Student: The target is the SNARE-associated protein Snapin. Which part of it does this antibody Fv face?

Target: MAATAGLSSPAGPVDRDVFAEGLLEFLRPAVGQLDSHVHAVRESQVELREHIDSLAAELCRINEDQKVALDLDPYVKKLLNARRRVVLVNNILQNAQERLRRLSHSVGKETARRKAFLDTSSNYPHSSPSK

Starting Fv: VH: EVQLQESGPSLVKPSQTLSLTCSVTGDSSTYDGWNWIRKFPGNKLEYMGYIDYEDYTGYNPSLESRISITRDTSKNQYYLQLNSVTTEDTATYFCARTNIFGYLDYWGQGTTLTVSS VL: QAVVTQESALTTSPGETVTLTCRSSTGAVTTGNYANWVQEKPDHLFTGLIGGTSNRLPGVPARFSGSLIGDKAALTITGAQTEDEAIYFCALQYNLLNVFGGGTKLTVL

This is the structural model for those sequences.
């Protein structure tokens, strides 16, 4: 259960709109930073997969050329299992980025809906925290 | 240097199960992956899924409830099963190899399936 | 669900350079999408050309090259020949699963 110390209960539509816009200003740069970090991790995972693939291919070539004396199959299997784990991590990260994108879109739609409502109903003051 | 050949029925009725076989000859690697792809009338390709050398499978989410890919390594054969077919499953079906890097290099000639009453 | 988009048709002449592109609905195409390019000639003759974005497959003519250009994967044919008239598909990987584009019909006149 999260504590909301420092947040006031909305008394009316204006107070709630100011609060919502303040949350948006806080969340936008945080979402951007998170997206940047996730992108950097995903790039690192792609590089790791490429190294795994290269090493596995070299072991496969050696294993086929030797035929008898050296059994590299267990090591190729370990490398390919590691590749599956890298792909899984990338899938988790991609899903996280997609959820962040959907959240940003939903917030944009709600902001536009509230603005349209206020323009047709009454004149409420809107204030956005400046960066 | 790798040859793939699809085989199976050319006509199936709606609600039946489609079963296709990919027979592989030539110089394949133990570590290759095997894929099923279909081409609809109108030239759209759909990737259906794969099976790897340890029997791990991955399926297109749109087919996941109906598809099964299996293999028999002693026969070097790979099998596609698609349950509860409809006329929307009418297509030419291909098997294709992926090498260890995931490159789709060799394809079969395809087998055309029509689903109709 | 990702959508992969290609030009529907392009026309070129023998000796000219032509570039086909492949775009992802999820954002910029990266090497992590392991782009594959395949060529389809009449009677369902499919042949792999490029894998892993830029790696030419064995036996593929040197005039074919793969790259990333901007946010897209690209197949470039340098010095197109009449036998290059075909349909070209790209595939982008998401979680080891390929998603094909709609194909580009290349005409060489």

Tutor: A helical surface where alanines, valines and leucines lie among charged and polar side chains. Nothing here is measured: structures and binding effects alike are a model's predictions. HC and LC mark the antibody's heavy and light chains, and numbering is sequential along each chain.

Student: What does HC F101I do?

Tutor: HC F101 rests against target D53 and A57. Predicted binding is about unchanged, so the starting design stays. Isoleucine keeps the A57 contact and LC Y34 gains a hydrogen bond to D53, suggesting the ring is dispensable.

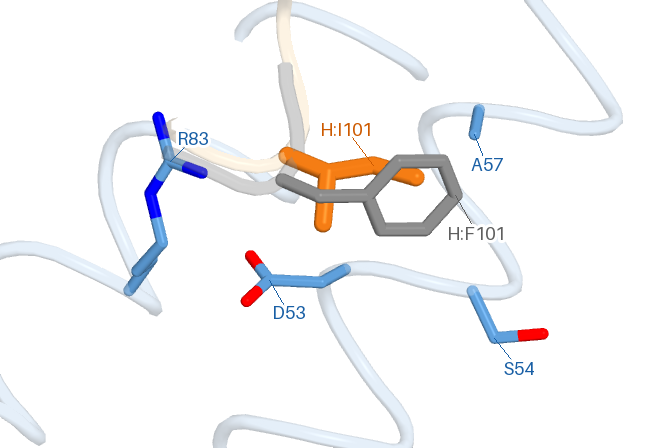
HC F101I, with the old side chain gray, the new one orange, and target D53, S54, A57 and R83 blue. Here and below, any dashes link polar atoms that lie close in one sampled model; the text goes by what most predictions agree on, which may be fewer bonds.

Student: And HC S29V/HC Y31F/LC L96R?

Tutor: HC S29 grazes target E64, HC Y31 contacts target C60 and V76 and hydrogen-bonds to D73, and LC L96 touches target V87. This mutant is predicted to bind worse and is dropped. It cannot be placed reliably, so its contacts are unknown. Losing the tyrosine hydroxyl may hurt, but no swap is isolated.

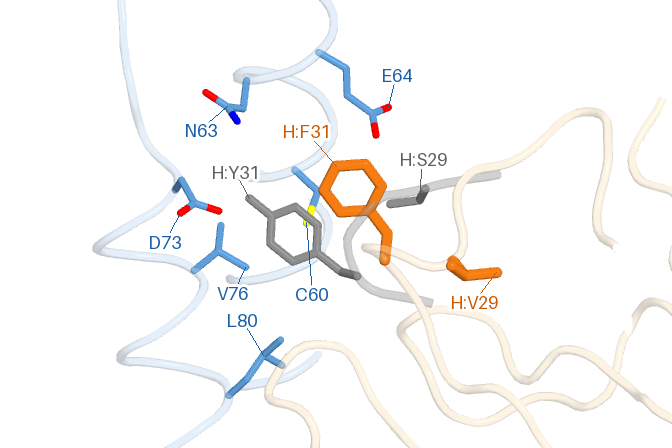
HC S29V/HC Y31F, overlaid on the earlier pose, near target C60, E64, D73 and V76.

Student: What about HC G102L?

Tutor: That glycine makes no lasting contact with Snapin. The swap is predicted to boost binding, giving the best design so far. Leucine lies against target R83, probably adding nonpolar contact along the arginine's hydrocarbon stem, which glycine has no side chain to reach.

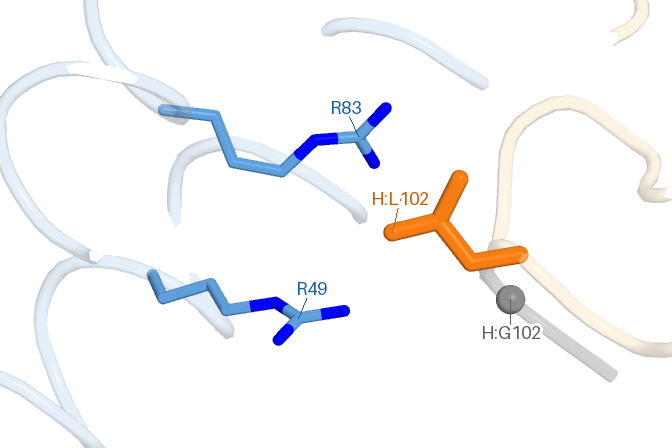
HC G102L with target R49 and R83.

Student: Building on that, HC Y53R/LC Y34W/LC L96R?

Tutor: HC Y53 leans on target K77 and L80, LC Y34 touches and hydrogen-bonds to target R49, and LC L96 meets target V87. Predicted affinity is far lower, and the swaps are discarded. No trustworthy pose emerges, so repulsion between the new arginines and target K77 and R84 is only a guess.

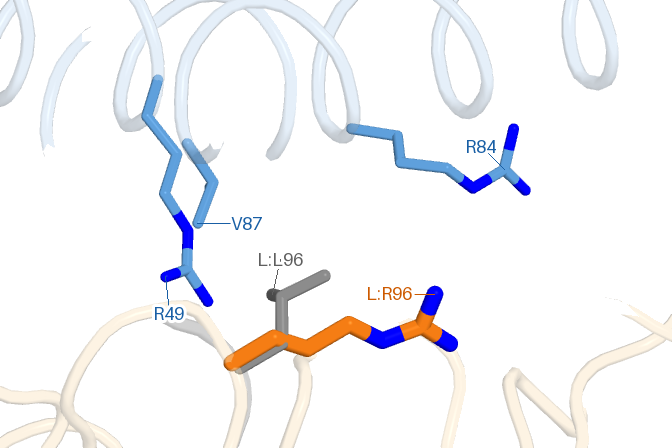
LC L96R, overlaid on the earlier pose, with target R49, R84 and V87.

Student: How does LC N95G fare?

Tutor: The asparagine sits against target N91. Predicted binding is stronger, so this swap is carried forward too. Glycine hydrogen-bonds to N91 through its backbone, LC L96 reaches target L88, and HC Y53 bonds to target N81, though HC E54 loses its salt bridge to target R84. Removing the side chain may let the loop settle closer.

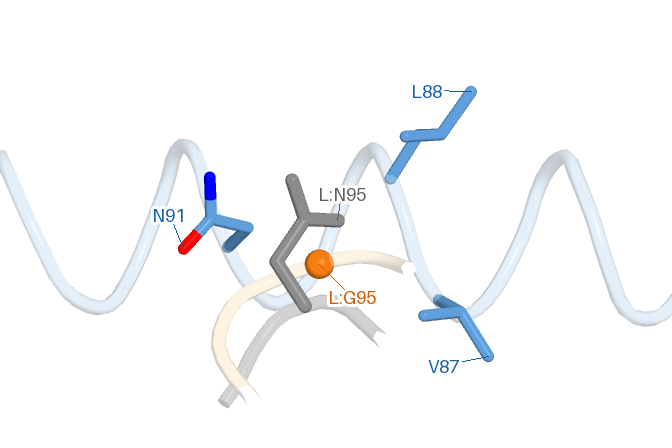
LC N95G beside target V87, L88 and N91.

Student: What happens with HC Y53K/HC F101I/LC G95S?

Tutor: HC Y53 engages target K77, L80 and N81, HC F101 covers target D53 and A57, and LC G95 has its backbone bond to target N91. The predicted effect is negative, so none is kept. Lysine brings its positive charge near K77, isoleucine touches D53, serine only skims target V87 and N91, and LC L96 loses target L88. Charge repulsion or a displaced LC loop could be responsible, since HC F101I alone looked harmless earlier.

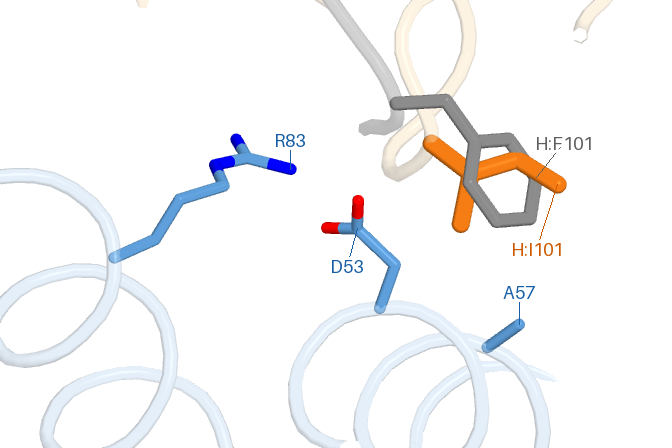
HC F101I with target D53, A57 and R83.

Student: And LC Q93E?

Tutor: The glutamine hydrogen-bonds to target R49. Predicted affinity hardly moves, and glutamine stays. Glutamate forms a salt bridge with R49, but the cost of drawing a charge out of water may cancel the attraction.

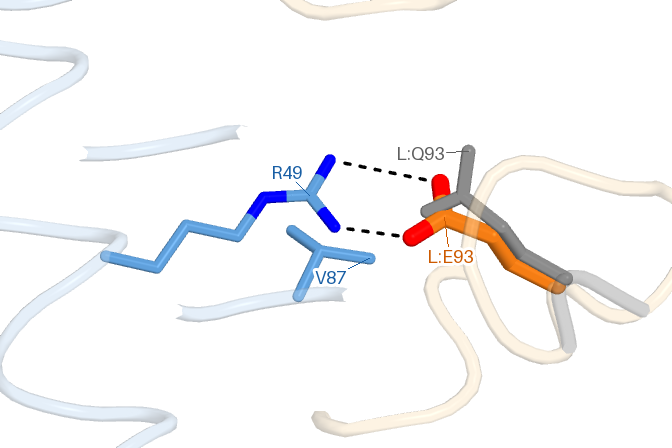
LC Q93E near target R49 and V87.

Student: What of HC T30S/HC Y53S/LC Y34P?

Tutor: HC T30 brushes target D73, HC Y53 still meets target K77, L80 and N81, and LC Y34 rests on target R49. The mutant is predicted to bind better and becomes the best design so far. Neither serine holds a contact, and proline scarcely reaches R49. Elsewhere, HC E54 gains a salt bridge to target K77 and LC N33 a hydrogen bond to target Q94. However, HC D52 loses its bridge to target R84, and LC T26 and LC Q93 lose bonds to target Q94 and R49. The smaller HC S53 may give HC E54 access to K77, but this mixed exchange doesn't clearly explain the gain, and no single swap can take credit.

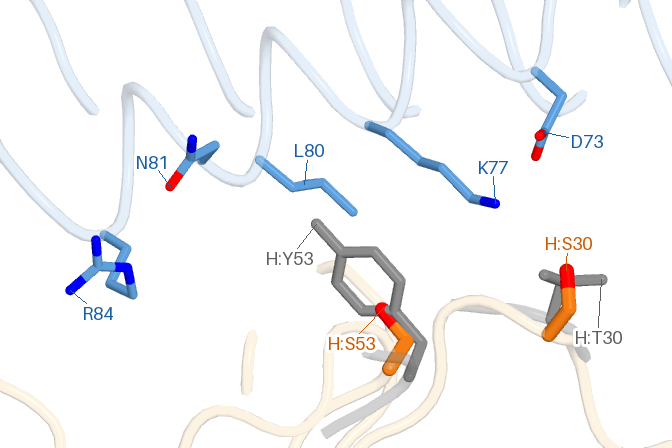
HC T30S/HC Y53S with target D73, K77, L80, N81 and R84.

Student: From there, HC Y56F/HC I100G/HC L102P?

Tutor: HC Y56 lies on target R84, and HC L102 on target R83. HC I100 nestles among target A56, A57, C60 and L80, its backbone bonding to R83. Predicted binding is much weaker, and the mutant is set aside. Phenylalanine retains R84, but glycine and proline keep only glancing contacts. The pose shifts, breaking the HC Y31 bond to target D73 and the HC E54 bridge to target K77. Stripping the loop's hydrophobic bulk and altering its backbone is the likely cause, though the swaps aren't separated.

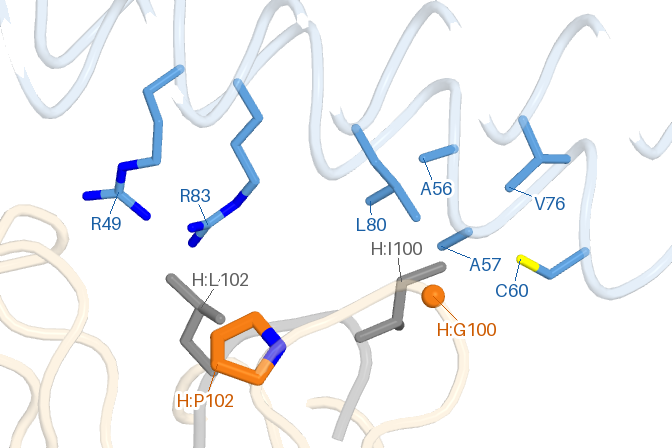
HC I100G/HC L102P among target A56, A57, C60, L80 and R83.

Student: What does LC T26H do?

Tutor: The threonine touches and hydrogen-bonds to target E98. The predicted effect is neutral, so threonine remains. Histidine keeps the contact without the bond, which suggests that bond contributes little.

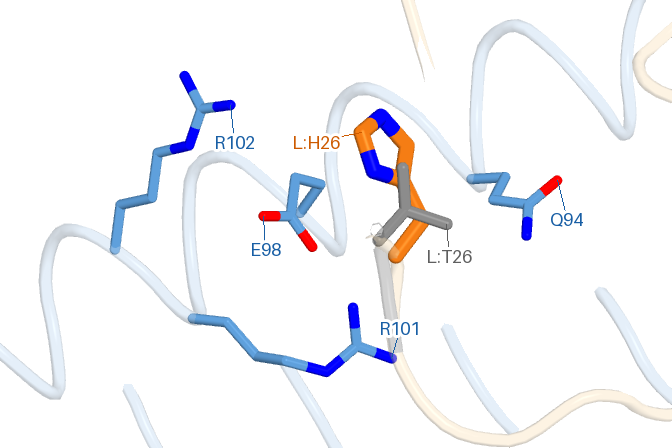
LC T26H near target Q94, E98, R101 and R102.

Student: And HC F101L?

Tutor: The ring still spans target D53 and A57. This mutant is predicted to bind about equally well and isn't adopted. Leucine keeps D53, while HC Y31 gains packing against target D73 and LC Q93 regains its bond to target R49. A smaller hydrophobic residue seems sufficient here.

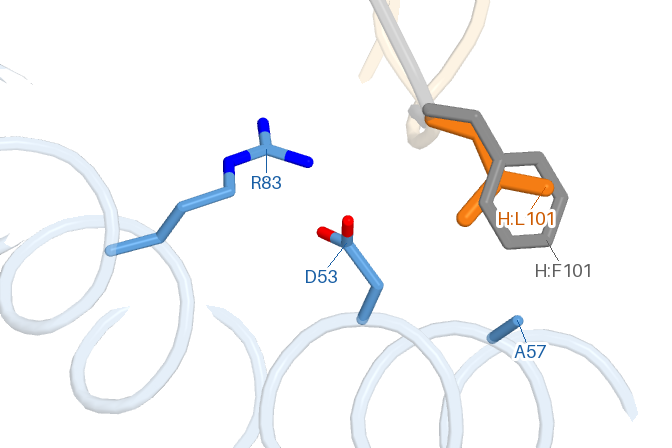
HC F101L beside target D53, A57 and R83.

Student: How does LC Q93E do in the current background?

Tutor: Here the glutamine only grazes target R49 and V87. Predicted binding is again level, leaving the best design so far unchanged. The salt bridge to R49 forms once more, apparently with no net benefit.

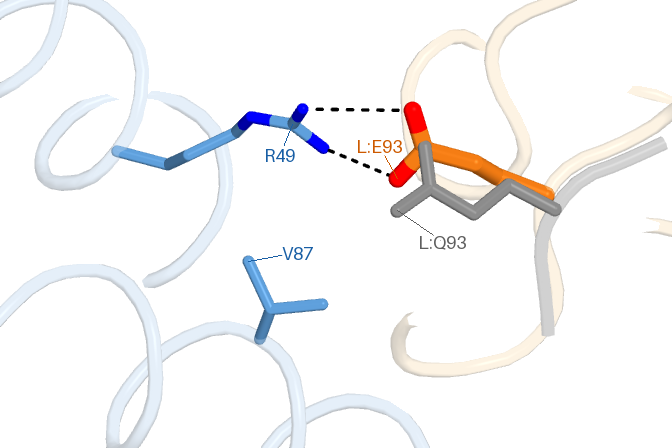
LC Q93E with target R49 and V87.

Student: What about HC L102H/LC Y94Q/LC L96W?

Tutor: HC L102 contacts target R83, LC Y94 lies against target Q94, and LC L96 fits among target R84, V87 and L88. The combination is predicted to diminish binding sharply and is rejected. Histidine and glutamine hardly reach their partners, and tryptophan retains only V87. HC I100 loses target A56, and LC N33 and LC G95 lose their hydrogen bonds. New polar contacts from HC D52 and LC T31 seemingly cannot offset the looser packing, though each swap's share is unclear.

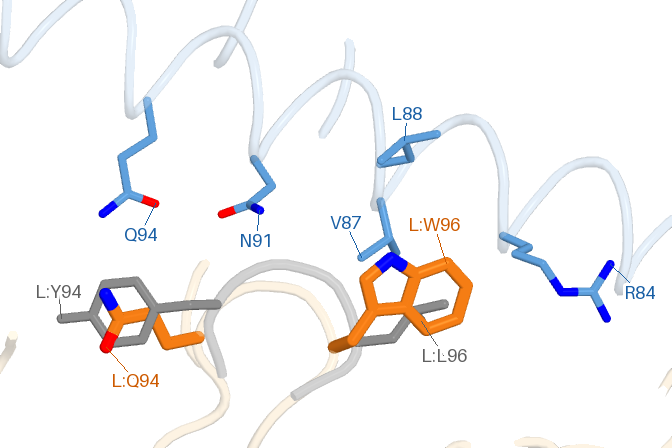
LC Y94Q/LC L96W with target R84, V87, L88, N91 and Q94.

Student: And HC F101W?

Tutor: The phenylalanine's partners are target D53 and A57. Predicted affinity is much the same, so phenylalanine stays. Tryptophan touches the same pair, and its extra bulk appears neither to clash nor to help.

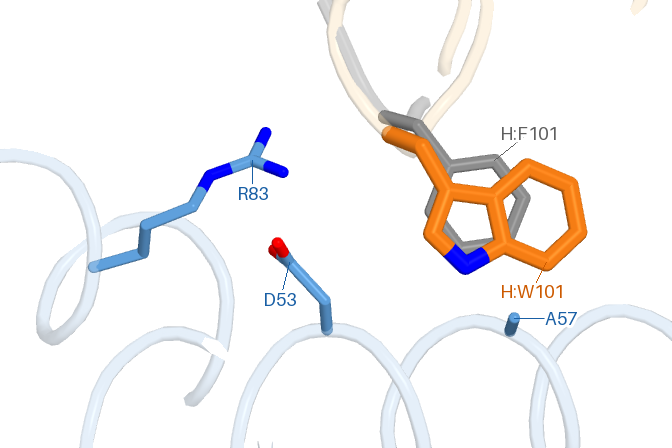
HC F101W near target D53, A57 and R83.

Student: What does LC L96W do alone?

Tutor: The leucine sits against target R84, V87 and L88. Predicted binding is weaker, so leucine is retained. Tryptophan keeps V87 and L88 but loses R84, and the LC G95 backbone bond to target N91 disappears, although HC D52 regains its bridge to R84. That backbone bond vanishes in both mutants carrying this swap, so the large ring may push the loop away.

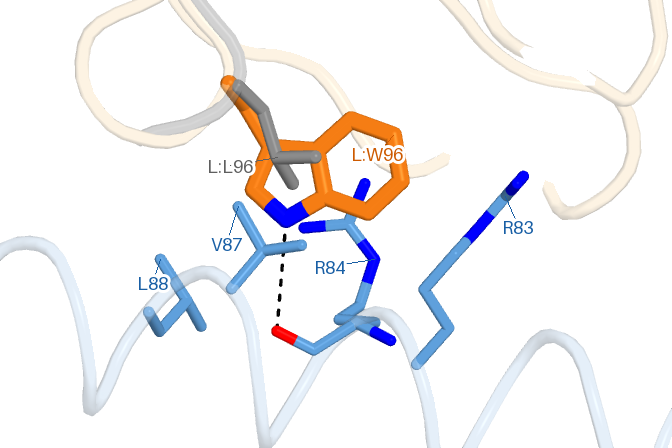
LC L96W beside target R83, R84, V87 and L88.

Student: Which design comes out best overall?

Tutor: The one carrying HC T30S/HC Y53S/HC G102L/LC Y34P/LC N95G. It is predicted to bind far better than the starting Fv, with moderate confidence in the modelled interface.

Final Fv: VH: EVQLQESGPSLVKPSQTLSLTCSVTGDSSSYDGWNWIRKFPGNKLEYMGYIDSEDYTGYNPSLESRISITRDTSKNQYYLQLNSVTTEDTATYFCARTNIFLYLDYWGQGTTLTVSS VL: QAVVTQESALTTSPGETVTLTCRSSTGAVTTGNPANWVQEKPDHLFTGLIGGTSNRLPGVPARFSGSLIGDKAALTITGAQTEDEAIYFCALQYGLLNVFGGGTKLTVL

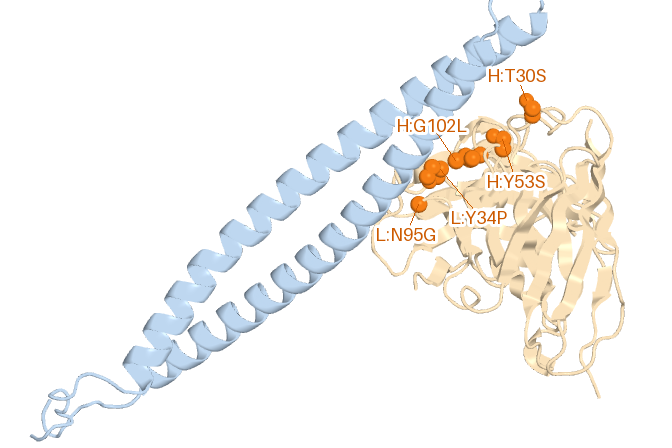
The whole final complex, with Snapin pale blue, the Fv pale orange, and side chains that differ from the start as orange spheres.

Student: So what does Snapin want from a binder?

Tutor: The predictions favor a hydrophobic HC loop, with I100 against target A56, A57, C60 and L80, and leucine at HC 102 along target R83. Between them, HC 101 accepts phenylalanine, isoleucine, leucine or tryptophan. Nearby, HC Y31 supplies a ring for target C60, V76 and L80 and a hydrogen bond to D73, though neither it nor HC I100 is swapped alone. On the LC, they favor glycine at 95, whose backbone bonds to target N91, and leucine at 96 against target R84, V87 and L88. Serines at HC 30 and 53 and proline at LC 34 are favored as a set.

They argue against tryptophan at LC 96 and, less certainly because those swaps come in groups, against positive charge at HC 53 or LC 96 and against giving up the aliphatic side chains at HC 100 and 102. An added salt bridge to target R49 brings no predicted gain, so the predictions favor well-sized nonpolar side chains and a close backbone fit over extra charge.